# Mutations in a nanobody against the ribonuclease P protein

The target is the protein component of ribonuclease P from Actinomycetes.

Target sequence: MHRLCDGRELKTTVRSGTRFGCRNFVVSTLVHSSEDAGPARFGFVVSKKVGNAVVRNLVKRRLREAAWLELKDGFAGADVVVRALPAAADADWNHLVKDLSKALQRTAGRAKAPRQGDAP

Starting nanobody, numbered sequentially rather than by an antibody scheme: EVQLVESGGGLVQPGRSLTLSCAASGFTVGYFMVGWYRQAPGKQRELVAAIAGGGTGYADSVKGRFTISRDNAKNSIYLQMNSLRPEDTALYYCARTGFSFDGGNGGVWGQGTQVTVSS

All structures and binding effects described here are computed predictions, not experimental measurements.

1. The first round combines F32Y in CDR1 with I51P in CDR2. F32 rests against target A91 and D92, while I51 grazes target L58. Of the two, the starting design and the variant, the better predicted binder is the starting design, by a wide margin. The variant cannot be placed reliably on the target. Proline may distort the strand leading into CDR2, although the two mutations are not tested separately.

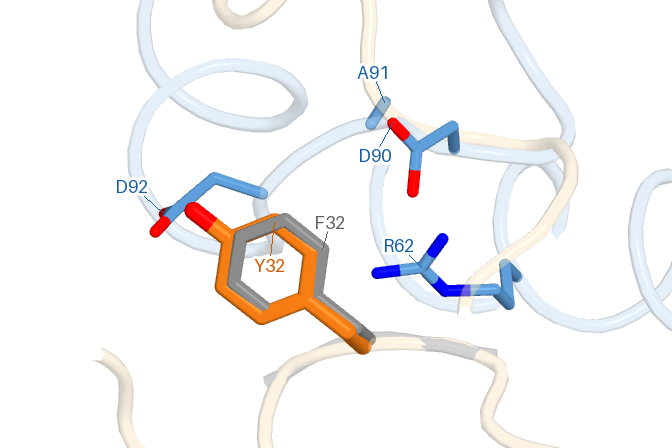
F32Y, overlaid on the earlier pose near target R62, D90, A91 and D92, with the old side chain gray, the new one orange and target residues blue. Here and below, any dashes link polar atoms that lie close in one sampled model; the text goes by what most predictions agree on, which may be fewer bonds.

2. F32Y is now paired with T97G in CDR3. F32 lies on target A91 and D92, and T97 brushes target A89 and D90. With these mutations, the target is expected to find the nanobody a tighter partner, and both are carried forward. Y32 keeps the same neighbors, and G97 only grazes D90. Further along the loop, F99 gains contact with target V55, S100 meets target P86, and F101 forms a backbone-to-backbone hydrogen bond with target K49. Glycine's flexibility may let CDR3 settle against the target.

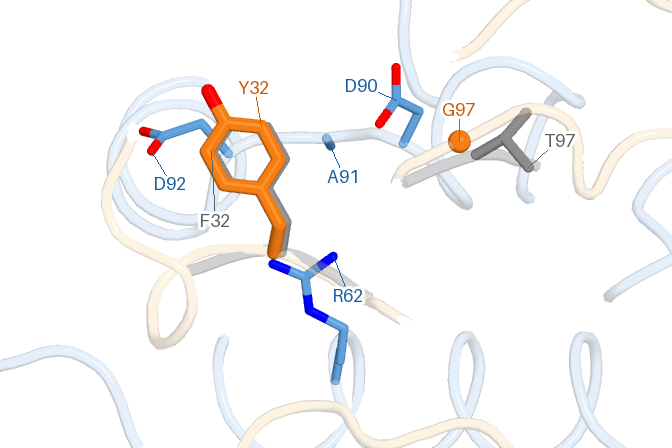
F32Y and T97G with target R62, D90, A91 and D92.

3. A52I enlarges a CDR2 residue that sits against target R62. It leaves the predicted hold on the target looser than that of the best design so far. I52 reaches target L58 as well as R62, and the backbone of binder G30 gains a hydrogen bond to R62. These added contacts do not explain the loss, though a branched side chain may fit poorly so close to the target helix.

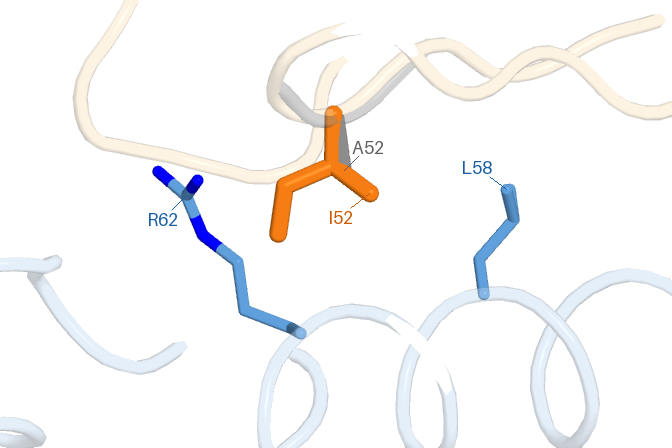
A52I with target L58 and R62.

4. F101S and N105E both alter CDR3. F101 lies against target G51 and N52 and bonds to the backbone of target K49, whereas N105 has no lasting contact. Between the best design so far and this variant, the better predicted binder is the variant, so both mutations stay. Neither new residue touches the target steadily. The F99 backbone gains a hydrogen bond to target D90, while binder D102 leaves target P86. The loop may be seated more favorably, but neither mutation can be credited alone.

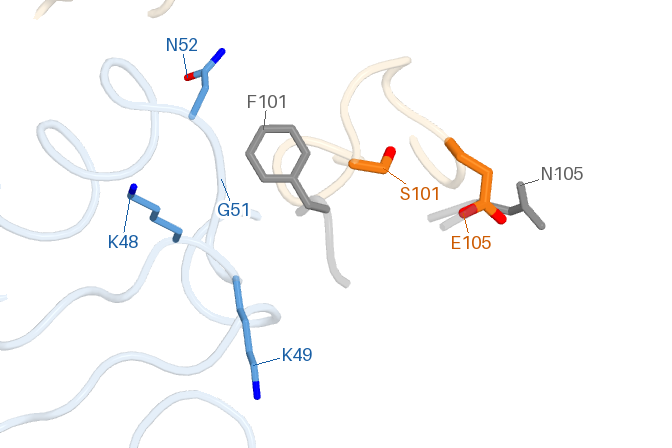
F101S and N105E with target K48, K49, G51 and N52.

5. A52I is tried on the updated design, where A52 still rests on target R62. With isoleucine here, the target is predicted to find the nanobody a looser partner. I52 again touches target L58 and R62. The same result with two versions of CDR3 suggests a local preference for the smaller side chain.

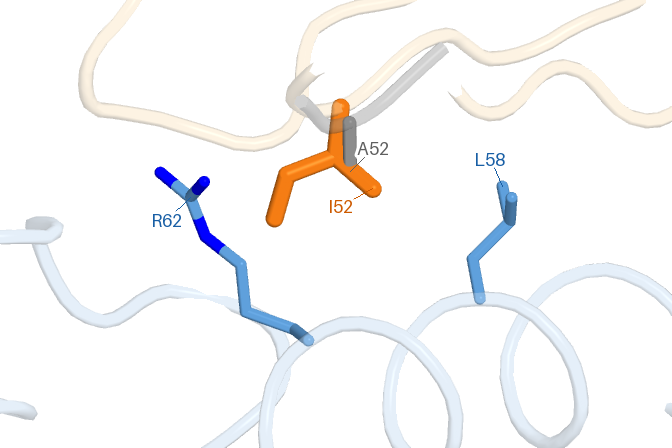
A52I beside target L58 and R62.

6. Y31D and G57D add acidic residues to CDR1 and CDR2. Y31 leans on target W93, and its backbone hydrogen-bonds to target R62 and the W93 backbone. G57 skims target V54 and L58. The pair leaves the modelled hold looser than that of the best design so far. D31 keeps both backbone bonds but loses the packing on W93 and sits near the like charge of target D92. D57 contacts V54 and L58 and hydrogen-bonds to target N57. The costs at position 31 plausibly outweigh these additions.

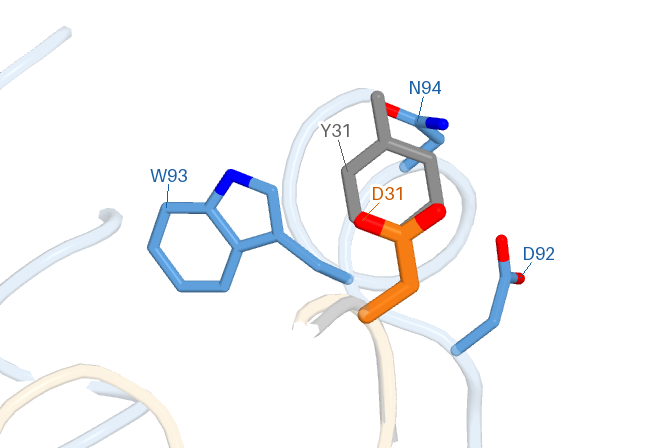
Y31D with target D92, W93 and N94.

7. Y32L comes with G98Y in CDR3. Y32 covers target A91 and D92, and the G98 backbone hydrogen-bonds to target D90. Of the variant and the best design so far, the latter is predicted to bind far better. No dependable bound arrangement emerges for the variant. Losing the flat ring at 32, crowding the loop at 98, or both could be responsible.

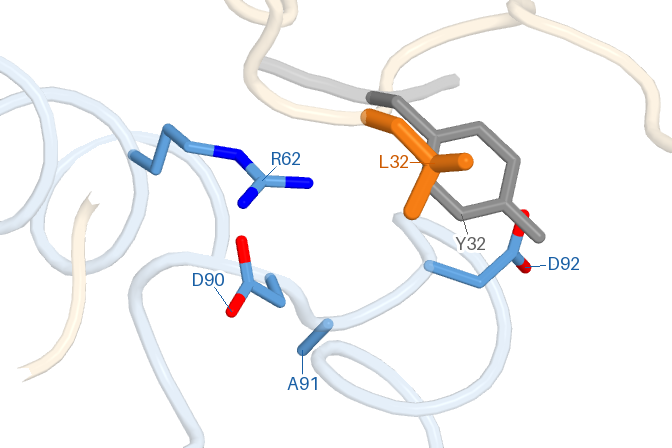
Y32L with target R62, D90, A91 and D92.

8. G97Y and G98K replace adjacent CDR3 glycines, the first grazing target D90 and the second bonding to it through the backbone. If both are introduced, the target is expected to find the nanobody a much looser partner. Y97 hydrogen-bonds to the backbone of target V50 and contacts target V55 and A89, while K98 lies against D90 without a salt bridge. Binder F99 moves from V55 to target P86, and the backbone of binder T56 bonds to target R61. The added bulk probably pushes CDR3 out of its preferred position.

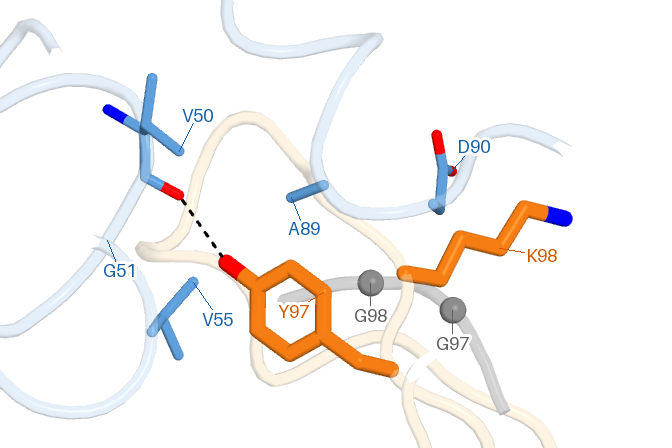
G97Y and G98K with target V50, G51, V55, A89 and D90.

9. A59W puts a large ring at a CDR2 position that only brushes target V54. It leaves the predicted hold far looser than that of the best design so far. W59 makes glancing contact with target N52 and V54, and binder S101 gains a hydrogen bond to the backbone of target K49. These contacts do not account for so large a loss.

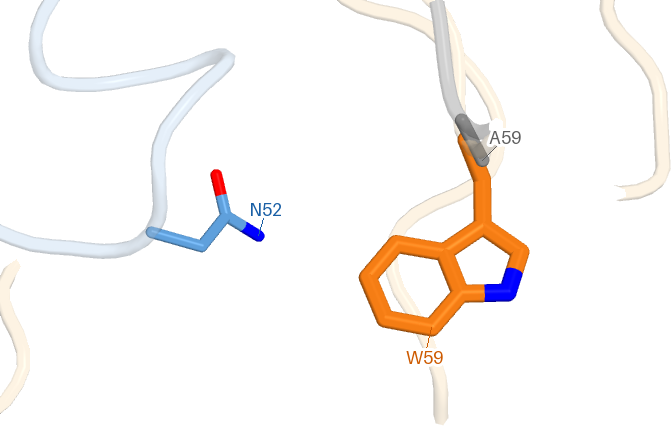
A59W with target N52.

10. Y31W is combined with G97K. Y31 rests on target W93 and has backbone bonds to it and to target R62, while G97 lightly touches target D90. Between this variant and the best design so far, the prediction strongly favors the existing design. W31 retains the backbone bonds but no longer packs against W93, and K97 contacts D90 without a salt bridge. Either the lost aromatic contact or the lost glycine could contribute.

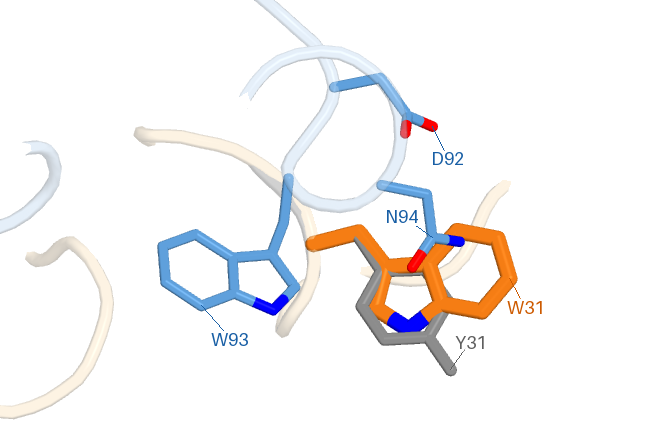
Y31W with target D92, W93 and N94.

11. M33G removes a CDR1 side chain that nestles against target V55 and L58. With this mutation, the target is predicted to find the nanobody a far looser partner. The variant has no reliable placement on the target. Methionine probably supplies important nonpolar cover for this helix face, and glycine may also make CDR1 too mobile.

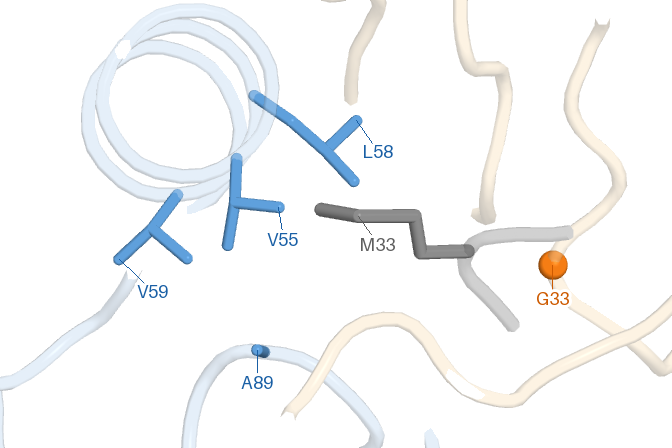
M33G with target V55, L58, V59 and A89.

12. S100F enlarges the CDR3 residue that touches target P86. It leaves the computed hold looser than that of the best design so far. F100 finds no steady partner, and binder G98 and F99 both lose their backbone bonds to target D90. Binder R96 gains a salt bridge to D90 and M33 reaches target V59, but these apparently fail to compensate for the unseated loop.

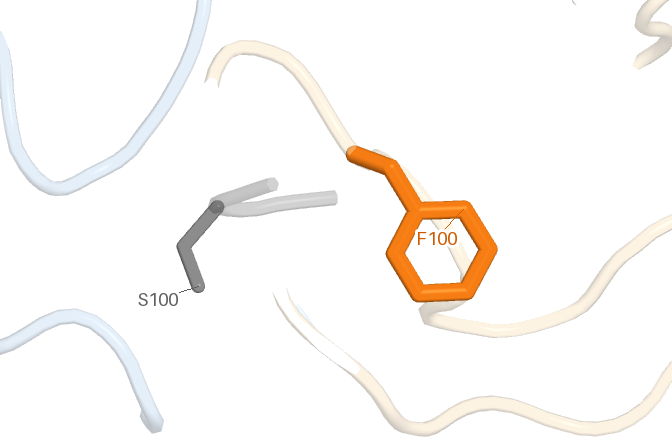
S100F, with the earlier binder overlaid on the new pose and no target residue near enough to draw.

13. Y32F removes the hydroxyl from the ring lying on target A91 and D92. Of the two, the best design so far and the Y32F variant, the better predicted binder is the variant, which is carried forward. F32 touches the same residues, so the contacts offer no explanation, though the hydroxyl may be costly to shield from water. The result points to T97G as the likely source of the gain in round 2.

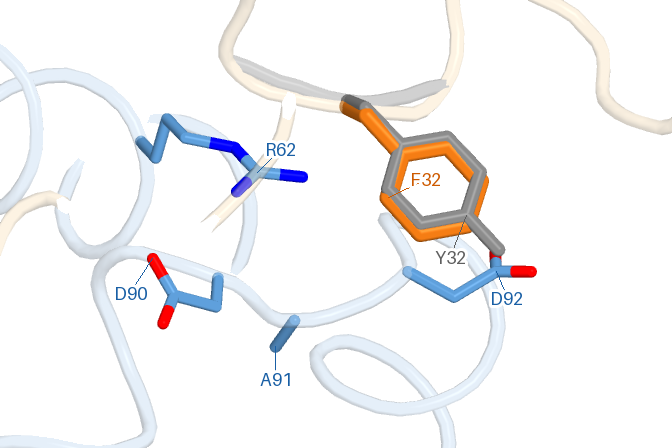
Y32F with target R62, D90, A91 and D92.

14. F32Y is paired with G55S in CDR2. F32 sits on target A91 and D92, and G55 skims target L58 and R61. If both are introduced, the target is expected to find the nanobody a looser partner. Y32 keeps the same contacts, S55 rests against R61, and binder M33 reaches target V59. Given round 13, the hydroxyl could explain the loss, leaving the effect of G55S uncertain.

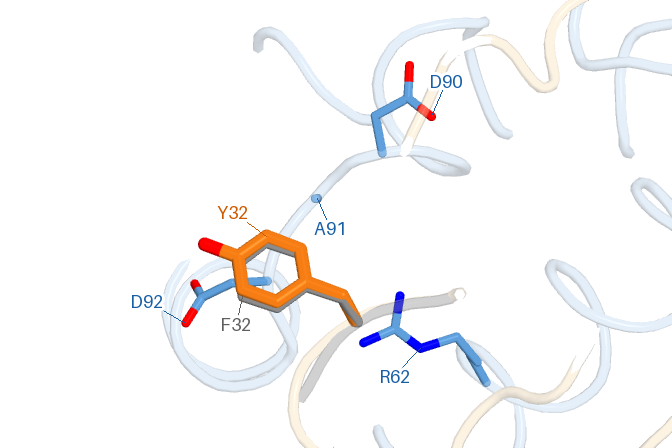
F32Y with target R62, D90, A91 and D92.

15. G57W and Y58L change neighbors in CDR2. Both original residues graze target V54, and G57 also brushes target L58. The pair leaves the predicted hold much looser than that of the best design so far. The variant's position on the target is too uncertain to assign contacts. Tryptophan may crowd the helix, or leucine may give CDR2 less support than tyrosine does.

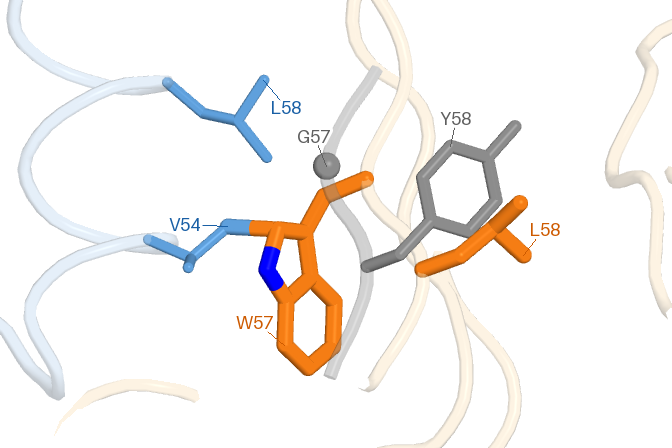
G57W and Y58L with target V54 and L58.

16. G97Y is made alone, replacing the glycine at the edge of target D90. Between this variant and the best design so far, the latter is by far the better predicted binder. Y97 again bonds to the backbone of target V50 and contacts target V55 and A89. Binder F99 shifts from V55 to target P86, and G98 loses its bond to D90. Tyrosine appears to take the place of F99, gaining contacts at the expense of the surrounding loop.

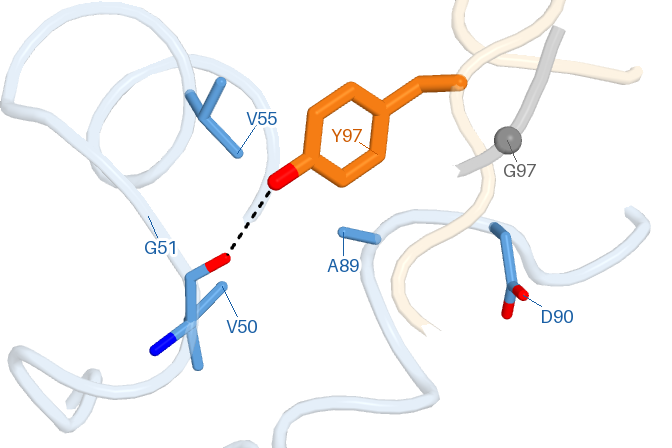
G97Y with target V50, G51, V55, A89 and D90.

17. A52P replaces the CDR2 alanine that lies against target R62. With proline here, the target is predicted to find the nanobody a much looser partner. No trustworthy bound structure results. Proline restricts the backbone and lacks an amide hydrogen, so it may deform CDR2.

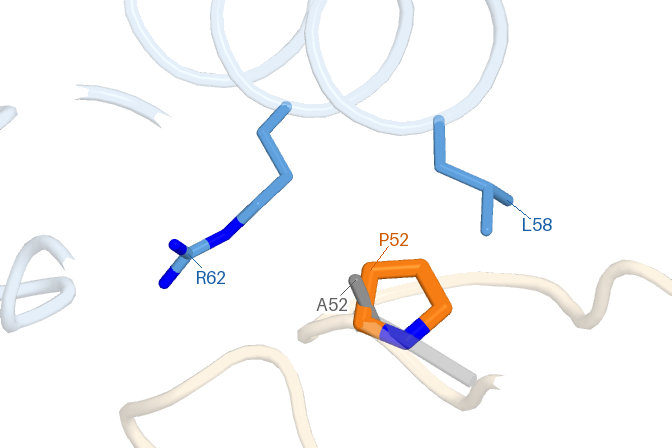
A52P with target L58 and R62.

The best design overall comes from round 13. It differs from the start by T97G, F101S and N105E, has a confidently modelled interface, and is predicted to bind far better.

Final sequence: EVQLVESGGGLVQPGRSLTLSCAASGFTVGYFMVGWYRQAPGKQRELVAAIAGGGTGYADSVKGRFTISRDNAKNSIYLQMNSLRPEDTALYYCARGGFSSDGGEGGVWGQGTQVTVSS

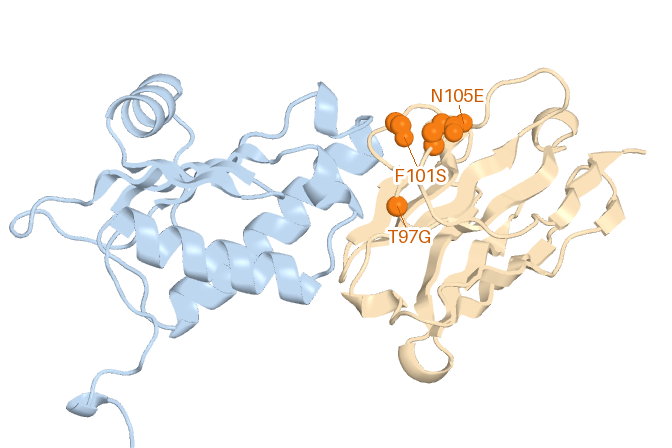
The whole final complex, with the target pale blue, the binder pale orange and side chains that differ from the start as orange spheres.

The predictions favor a binder that covers the target helix from V54 to R62 and the stretch from P86 to W93. In CDR1, they favor tyrosine at 31 against target W93, with backbone bonds to W93 and R62, phenylalanine at 32 on target A91 and D92, and a nonpolar methionine at 33 on target L58. Framework L47 covers target V54, and a small alanine at binder position 52 suits target R62.

In CDR3, they favor glycines at 97 and 98 and a small serine at 100 beside target P86. This arrangement lets F99 lie on target V55 while the G98 and F99 backbones bond to target D90. S101 and E105 are favored as a pair, without steady contacts of their own.

The predictions disfavor proline in CDR2, loss of the side chain at binder position 33, and bulky replacements at 52, 59, 97 and 100. Paired mutations also cast doubt on aspartate or tryptophan at 31 and on large residues at 57 and 98. Extra contacts are not expected to help when they displace CDR3 from target V55 and D90.